Scientist: The target is PTS fructose transporter subunit IIA from Erysipelotrichaceae.

Target sequence: MTTLLILSHADLSETLYKTVSLIMGRPKDNVHYITLPYGKNLEQYQSEIEKVIEDSGSKGTLILTDLMGGSPFMITARVYSRLKNEYPLEMITGVNMPMLMEVISNLEGHSLEELKKIALESGKSGIVDFKEAIERREPEREGER

Starting binder: SLERKTRDDESWVEVTRGIIAEFKRQAAALPVGAPHRVFLENQTREAQGPLRAAQGRLRIYAQ

In silico complex, binder last:
């Protein structure tokens, strides 16, 4: 089963984990987060990320990060450049609740490549224009309970 | 080993060039002076030093 790792600036990854736990119940042991508080040693941060990837082994790791170009992203890119030939590793930026929920729901029974596609698709589709959404009408959907 | 160091630095150069290209693409889509554009421009600049260092090491390895 693929490992899911949530990375962020500050405690956003922890907050996302706690929020998904509230909505869906506690995720399984293959879902992790690592925070990046101000002043955290970046070599230690990198080592923590590497350990999660190494512990996952051949099952692979999907990493969800907050901001492309921020430290979590850049450190993950460094780790990827070193480890990509030894451990399956994918990263999607811009983590949000729809992305996280859908990935967690599908961790069993999907490959790392499939989970990457699920993350990207659900993260985008989960962002809606409220006014547009409530003005949309379909006969079959209006009849569903 | 020298072979491993070469492989690691070649990989890092390839990855870093791709990242810089993407930073530039996203920055170009944003208004000059926008905070997110300024951030991407700064990250592009900060990536140049490590990139040049890796390229320099690769030239030394080739001697």
């Amino acid at each position: 089963m693929t490992t899911l790792l949530i990375l962020s600036h500050a405690d956003l990854s922890e907050t996302l984990y706690k929020t998904v736990s509230l909505i869906m119940g506690r995720p399984k042991d293959n879902v992790h987060y690592i925070t990046l508080p101000y002043g955290k040693n970046l070599e230690q941060y990198q080592s923590e990320i590497e350990k999660v990837i190494e512990d996952s082994g051949s099952k692979g790791t999907l990493i969800l990060t907050d901001l492309m170009g921020g430290s979590p992203f850049m450190i993950t890119a460094r780790v990827y450049s070193r480890l990509k030939n030894e451990y399956p590793l994918e990263m999607i930026t811009g983590v949000n609740m729809p992305m996280l929920m859908e990935v967690i729901s599908n961790l069993e029974g999907h490959s790392l490549e499939e989970l990457k596609k699920i993350a990207l698709e659900s993260g985008k589709s989960g962002i809606v224009d409220f006014k547009e959404a409530i003005e949309r009408r379909e006969p079959e959907r209006e009849g569903e309970r | 080993s020298l072979e491993r160091k070469t492989r690691d630095d070649e990989s890092w150069v390839e990855v870093t060039r791709g990242i810089i290209a993407e930073f530039k693409r996203q920055a170009a889509a944003l208004p000059v002076g926008a905070p997110h554009r300024v951030f991407l421009e700064n990250q592009t600049r900060e990536a140049q030093g490590p990139l040049r260092a890796a390229q320099g090491r690769l030239r030394i390895y080739a001697q």

Colleague: The structures and binding effects here are computed, not measured, and may be mistaken.

Scientist: The first trial changes the binder's first helix: tryptophan 12 to tyrosine and valine 15 to methionine. Trp12 rests against target Ala77, Arg78 and Ser81, and Val15 against Tyr80 and Ser81. True or false: predicted binding falls.

Colleague: True, it is predicted to bind less well. Tyr12 only grazes target Arg78 and Ser81, Met15 trades Tyr80 for Ala77, and binder Glu14 loses its salt bridge to target Lys84. The smaller ring may cover this target helix less fully.

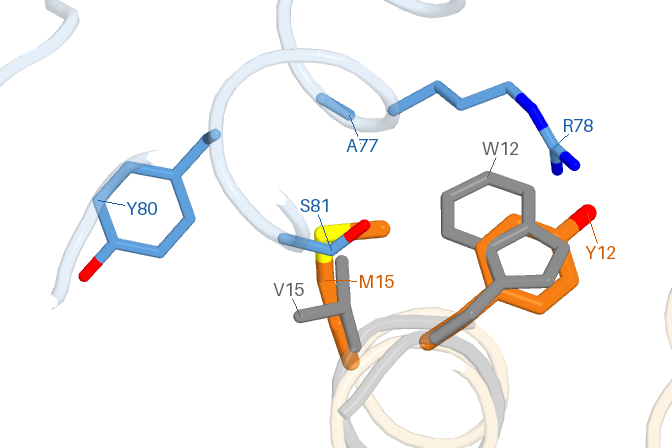
Tryptophan 12 to tyrosine and valine 15 to methionine near target Ala77, Arg78, Tyr80 and Ser81, with old side chains gray, new ones orange and target residues blue. The close-ups each come from a single predicted structure, whose polar contacts are dashed; the discussion ignores those that don't recur across predictions.

Scientist: In what direction, if any, would valine 15 to asparagine with phenylalanine 39 to isoleucine move binding? Phe39, in the binder's second helix, lies on target loop residues Leu67 and Gly69.

Colleague: Downward, by prediction. Asn15 keeps target Tyr80 and hydrogen-bonds to Ser81 and Lys84, while Ile39 retains only Gly69. Binder His36 and Gln43 gain contacts, but Trp12 leaves target Arg78 and the Glu14 salt bridge goes again. The added hydrogen bonds apparently don't repay these losses.

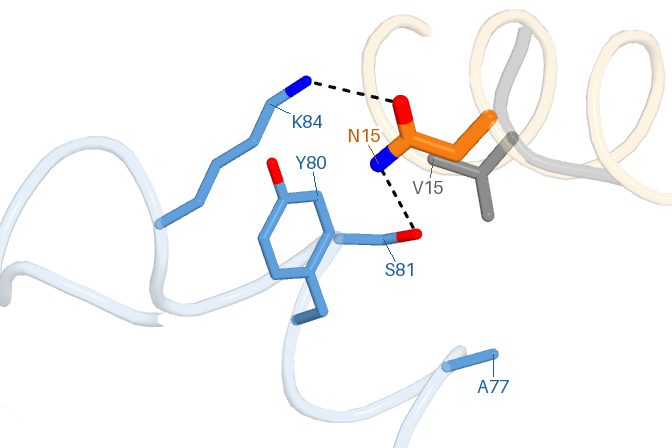
Valine 15 to asparagine, with target Ala77, Tyr80, Ser81 and Lys84.

Scientist: Do arginine 4 to glutamate and aspartate 8 to glutamate make the binder stickier? Arg4 brushes target Glu86; Asp8 has no lasting contact.

Colleague: No, about equally sticky in the model, so the starting design remains the incumbent. Glu4 makes no stable contact and Glu8 just reaches target Arg82. Such peripheral charges probably count for little.

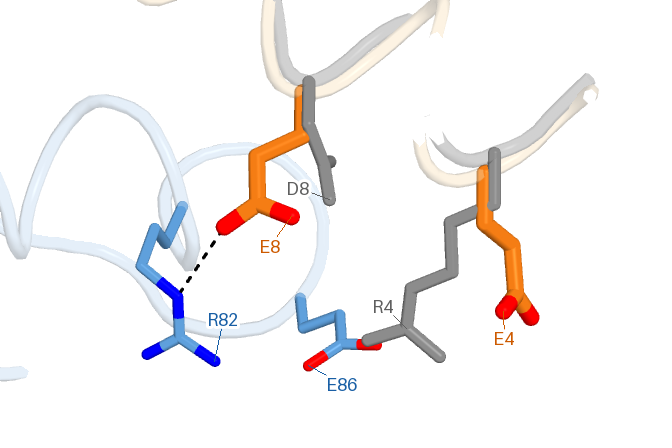
Arginine 4 to glutamate and aspartate 8 to glutamate, with target Arg82 and Glu86.

Scientist: Does binding get worse or better with phenylalanine 23 to arginine and histidine 36 to serine? Phe23, in the first helix, sits against target Met68, Gly69, Phe73 and Met74; His36 has no regular partner.

Colleague: Much worse, the prediction says. No reliable bound arrangement emerges, so new contacts can't be described. Putting a charge against that hydrophobic patch is the likely cost.

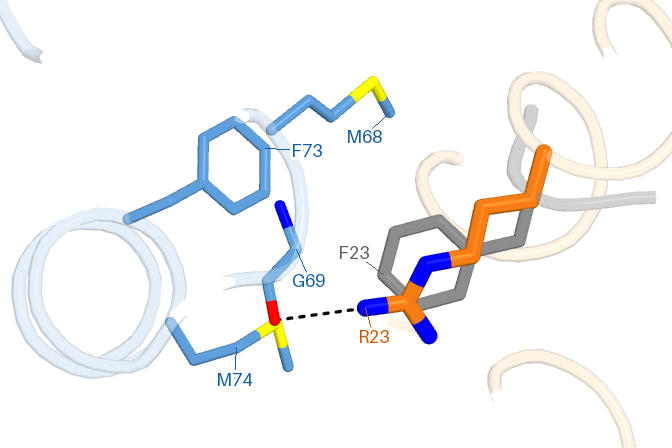
Phenylalanine 23 to arginine, with target Met68, Gly69, Phe73 and Met74.

Scientist: Comment on whether phenylalanine 23 to alanine with phenylalanine 39 to tyrosine favours binding. Both original rings touch target Gly69 and its neighbours.

Colleague: The pair strongly disfavours predicted binding. Ala23 scarcely reaches target Met68. Tyr39 keeps Leu67 and hydrogen-bonds to the Gly70 backbone, but the binder shifts and its Gln43 loses a hydrogen bond to target Gly69. Alanine probably leaves the hydrophobic patch unfilled.

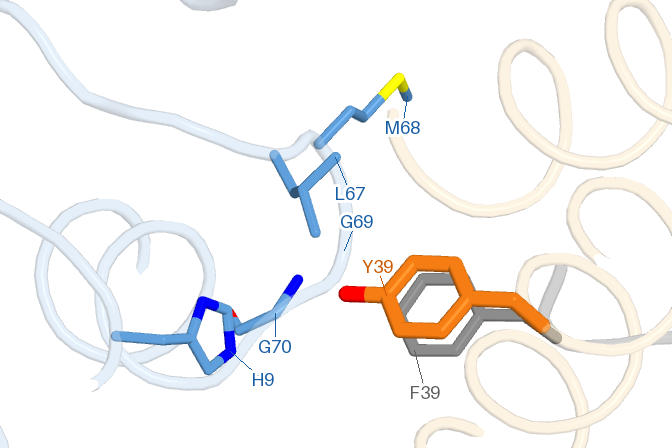
Phenylalanine 39 to tyrosine, with target His9, Leu67, Met68, Gly69 and Gly70.

Scientist: What verdict would you give phenylalanine 23 to aspartate, at that same patch, with histidine 36 to phenylalanine, which has no contact to lose?

Colleague: Very unfavourable; predicted binding drops steeply, and the binder's placement is uncertain. Burying a carboxylate here would strip away its water without offering a compensating charge.

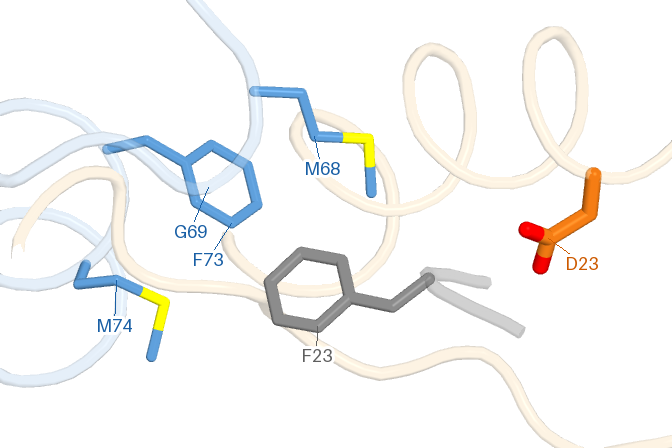
Phenylalanine 23 to aspartate, overlaid on the earlier design's pose, with target Met68, Gly69, Phe73 and Met74.

Scientist: Next come isoleucine 19 to aspartate and phenylalanine 23 to alanine. Ile19 shares target Phe73 and Met74 with Phe23, one helical turn away. True or false: this binds less well than the incumbent.

Colleague: True, far less well in the prediction, with no trustworthy docking. Two hydrophobic side chains go at once, so I can't separate the effect of the charge from that of the missing ring.

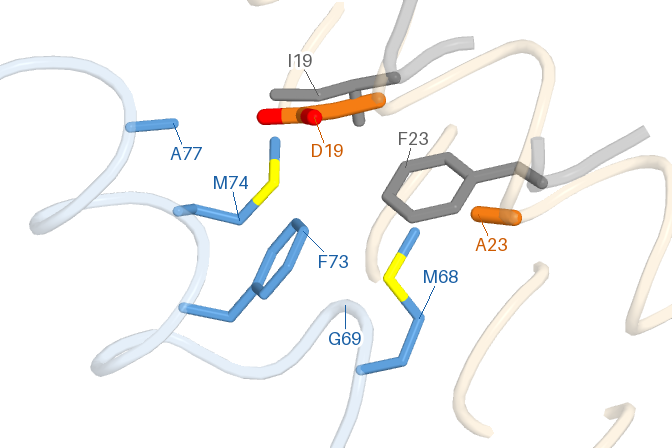
Isoleucine 19 to aspartate and phenylalanine 23 to alanine, with target Met68, Gly69, Phe73, Met74 and Ala77.

Scientist: Which way would glutamate 22 to alanine and glutamine 43 to methionine move binding? Glu22 leans on target Met68, and Gln43 hydrogen-bonds to the Gly69 backbone.

Colleague: Downward, as modelled. Ala22 hardly touches target Met68, and Met43 meets Gly69 without the hydrogen bond. Binder Gln26, His36 and Phe39 add contacts along the loop, but these seemingly don't make up for the shorter side chain and lost polar link.

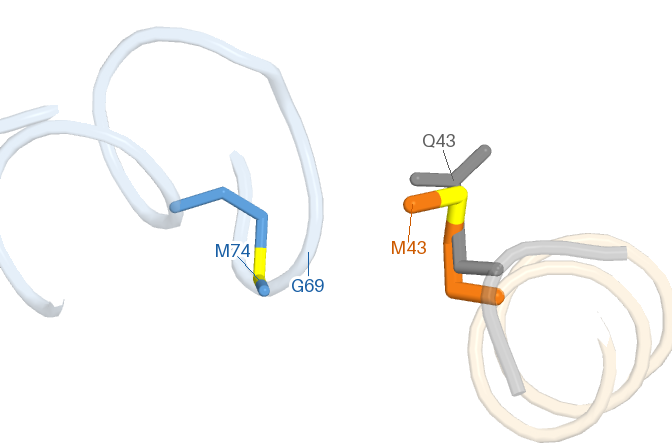
Glutamine 43 to methionine, with target Gly69 and Met74.

Scientist: Do isoleucine 19 to methionine and glutamine 43 to serine make it stickier? The originals contact target Phe73 and Met74, and the Gly69 backbone, respectively.

Colleague: No, it is predicted to be about as sticky, and neither edit is kept. Met19 holds both target partners and adds Ala77, while Ser43 still hydrogen-bonds to Gly69. Each replacement appears to preserve the chemistry that matters.

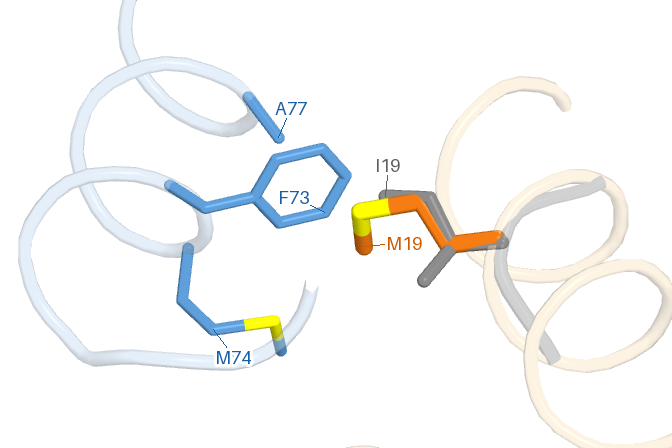
Isoleucine 19 to methionine, with target Phe73, Met74 and Ala77.

Scientist: Is binding worse or better with arginine 4 to leucine and glutamate 22 to asparagine? The old residues skim target Glu86 and rest on Met68, respectively.

Colleague: Worse, the model suggests. Leu4 finds no steady partner and Asn22 still lies against target Met68, so the contacts don't explain the drop.

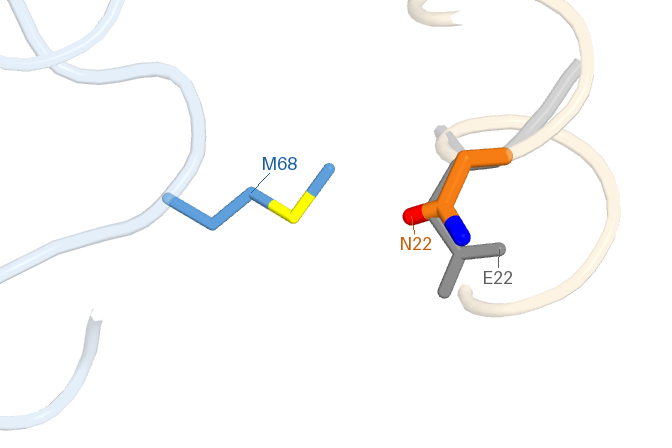
Glutamate 22 to asparagine, with target Met68.

Scientist: Comment on glutamate 14 to tyrosine with isoleucine 19 to methionine. Glu14 forms the salt bridge to target Lys84, and Ile19 covers Phe73 and Met74.

Colleague: They heavily disfavour predicted binding. Tyr14 has no lasting contact and the binder moves, although Met19 again touches target Phe73, Met74 and Ala77. Since Met19 is tolerated alongside Ser43, suspicion falls on the lost salt bridge, though that edit isn't isolated.

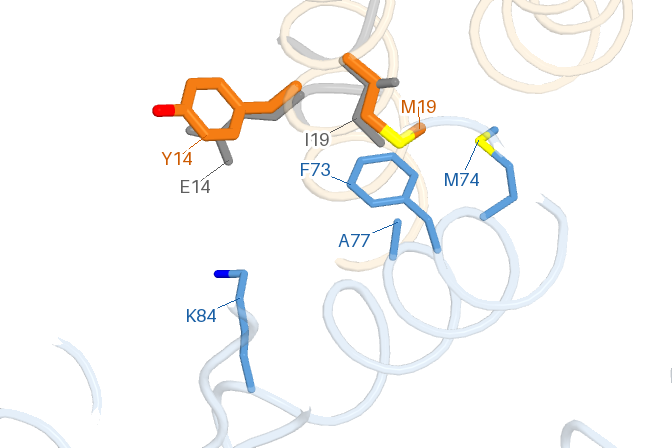
Glutamate 14 to tyrosine and isoleucine 19 to methionine, with target Phe73, Met74, Ala77 and Lys84.

Scientist: Your verdict on arginine 4 to glutamine and threonine 16 to leucine? Arg4 has its faint contact with target Glu86, and Thr16, in the first helix, has nothing steady.

Colleague: Favourable; predicted binding goes up, and this becomes the incumbent. Gln4 holds no target residue, Leu16 brushes target Met74, and binder Val15 gains target Ala77. Leucine may extend the hydrophobic face or steady the helix, but the credit belongs to the pair.

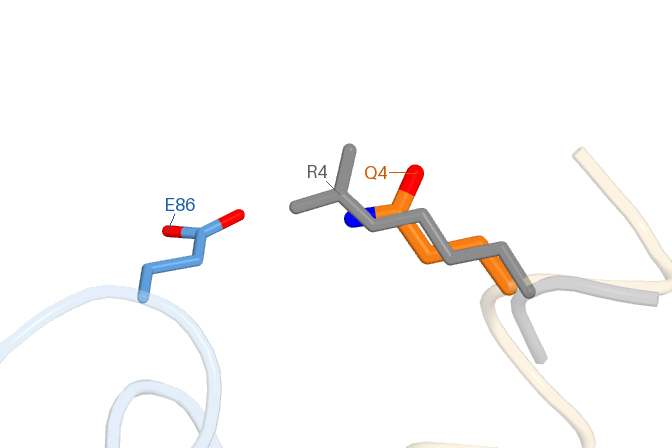
Arginine 4 to glutamine, with target Glu86.

Scientist: On that background, take serine 11 to leucine and glutamate 22 to arginine. Ser11 touches target Ser81 and hydrogen-bonds to its backbone; Glu22 lies on Met68. True or false: binding weakens.

Colleague: True, and sharply, by prediction. Neither new residue keeps a contact. The binder repositions, its Trp12 leaving target Arg78 and Ser81 and picking up Phe73. Leucine can't supply serine's side-chain hydrogen bond and may crowd the site, though Arg22 could also contribute.

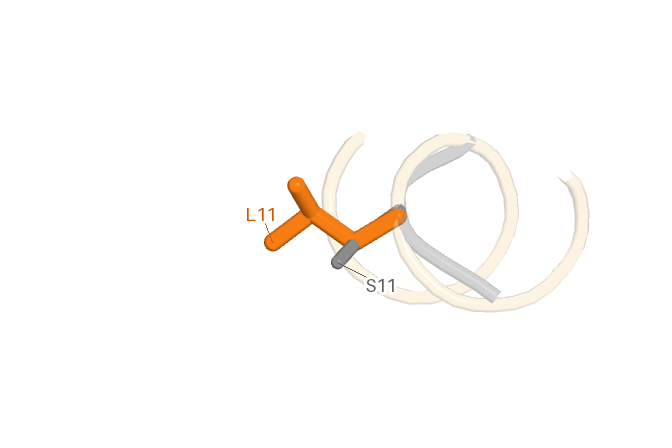
Serine 11 to leucine, with the old binder overlaid on the new pose and no target residue near enough to draw.

Scientist: Where would tryptophan 12 to leucine and phenylalanine 23 to tyrosine take binding? Trp12 spans target Ala77, Arg78 and Ser81, and Phe23 covers Met68, Gly69, Phe73 and Met74.

Colleague: Downward in the model. Leu12 keeps only target Ser81. Tyr23 retains its predecessor's partners, but binder Gln43 loses its hydrogen bond to target Gly69. Either the reduced coverage at 12 or the added hydroxyl at 23 could be responsible.

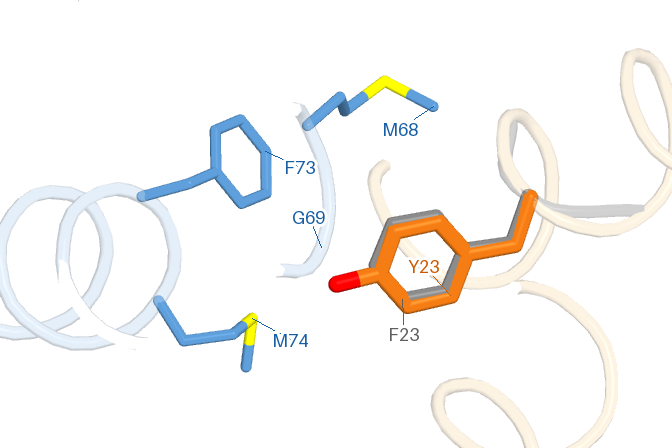
Phenylalanine 23 to tyrosine, with target Met68, Gly69, Phe73 and Met74.

Scientist: Do glutamate 22 to tyrosine and phenylalanine 23 to arginine make it stickier? Both originals touch target Met68, with Phe23 also covering the adjoining patch.

Colleague: No, predicted to be far less sticky, without a credible bound position. This echoes the earlier Arg23 trial and suggests that a ring next door can't substitute for Phe23.

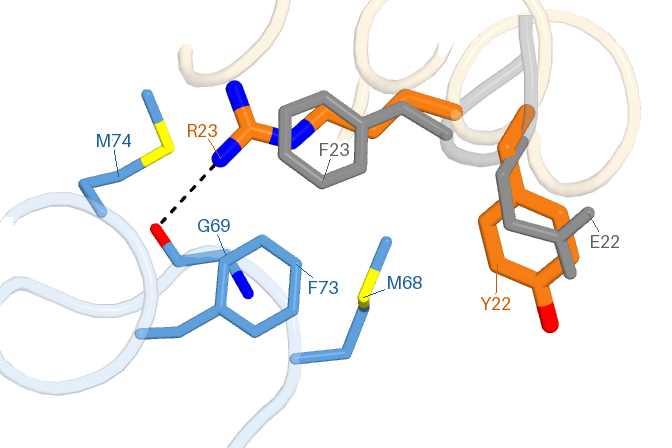
Glutamate 22 to tyrosine and phenylalanine 23 to arginine, with target Met68, Gly69, Phe73 and Met74.

Scientist: Worse or better with proline 50 to leucine and glycine 56 to glutamate? Both sit in the binder's second helix, without stable target contacts.

Colleague: Better, according to the prediction, and both join the incumbent. Leu50 lightly touches target Met74, and Glu56 has no regular partner. Contacts explain little here. Proline and glycine both tend to destabilise helices, so replacing them may firm up the binder.

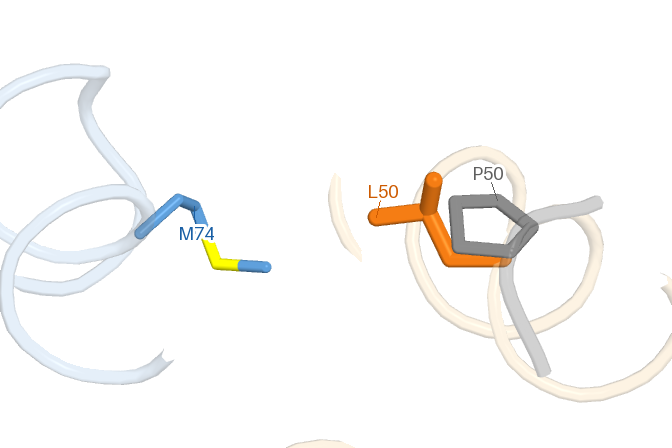
Proline 50 to leucine, with target Met74.

Scientist: Comment on glutamine 4 to arginine with asparagine 42 to aspartate. Neither present residue engages the target.

Colleague: They neither favour nor disfavour predicted binding, and aren't kept. Arg4 comes near the like-charged target Arg82, while Asp42 stays unengaged. Restoring arginine at no evident cost hints that Leu16 matters more than Gln4, though Asp42 clouds the comparison.

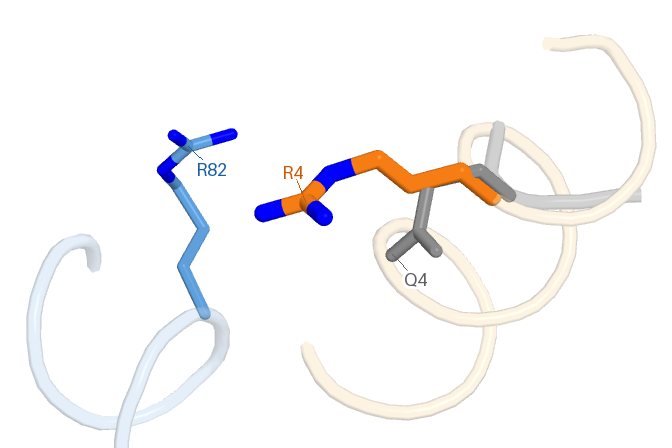
Glutamine 4 to arginine, with target Arg82.

Scientist: What verdict would you give valine 13 to alanine and glycine 49 to alanine, one in each helix and neither with a steady target contact?

Colleague: Neutral; computed binding is flat and the incumbent stays. Neither alanine engages the target. Although alanine generally suits helices, that brings no visible gain here.

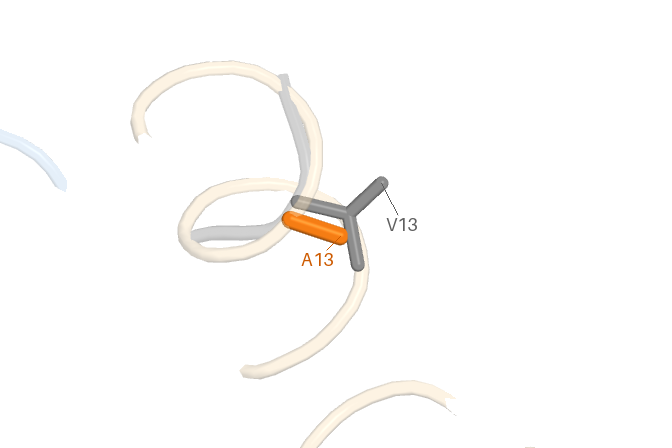
Valine 13 to alanine, with no target residue close enough to show.

Scientist: Now alanine 28 to serine and asparagine 42 to aspartate, again with no existing target contacts. True or false: this binds less well than the incumbent.

Colleague: False; it is predicted to bind just as well, and the incumbent stands. Both new residues remain clear of the target, which probably explains the indifference.

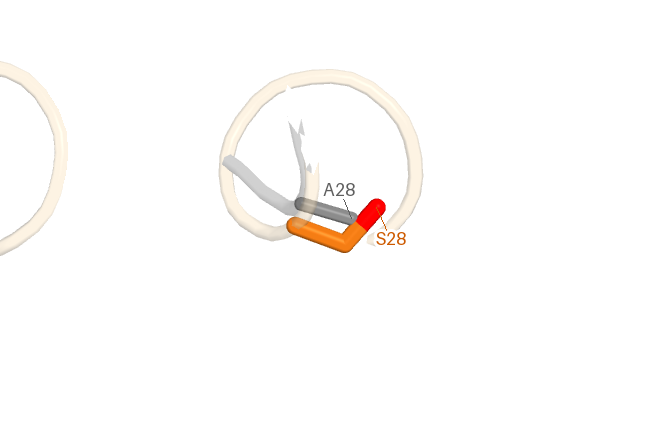
Alanine 28 to serine, with no target residue within drawing range.

Scientist: Which design is best overall?

Colleague: The one carrying arginine 4 to glutamine, threonine 16 to leucine, proline 50 to leucine and glycine 56 to glutamate. Its predicted binding is far better than the start's, with a confidently modelled interface.

Final binder: SLEQKTRDDESWVEVLRGIIAEFKRQAAALPVGAPHRVFLENQTREAQGLLRAAQERLRIYAQ

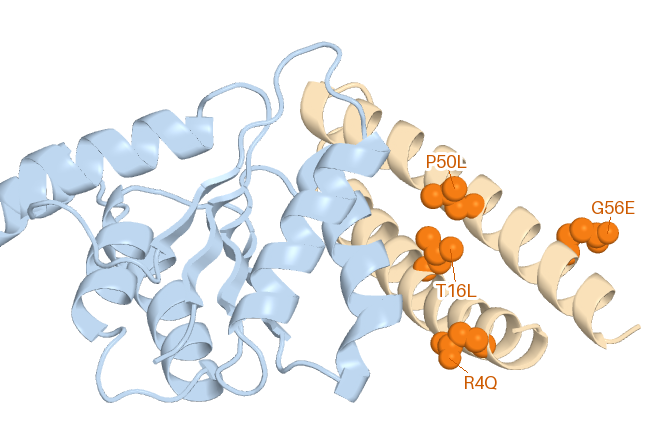
The final complex, with the target pale blue, the binder pale orange and side chains that differ from the start as orange spheres.

Scientist: What does this target want from a binder?

Colleague: The predictions favour a hydrophobic centre: binder Phe23 on target Met68, Gly69, Phe73 and Met74, with isoleucine or methionine at 19 against Phe73. Along the target helix, they favour Trp12's broad ring over Ala77, Arg78 and Ser81, compact Val15 by Tyr80, small polar Ser11 bonding to Ser81, and acidic Glu14 facing Lys84. At the target loop, they favour binder Glu22 on Met68, Phe39 on Leu67 and Gly69, and a hydrogen-bond donor at 43, glutamine or serine, for the Gly69 backbone.

Because the edits come in pairs, these individual preferences are inferences. The predictions argue against charges at 19 or 23, shrinking 12 or 23, and giving up the polar links. They favour keeping that interface while adding leucines at its edge near target Met74 and replacing the helix-weakening residues at 50 and 56.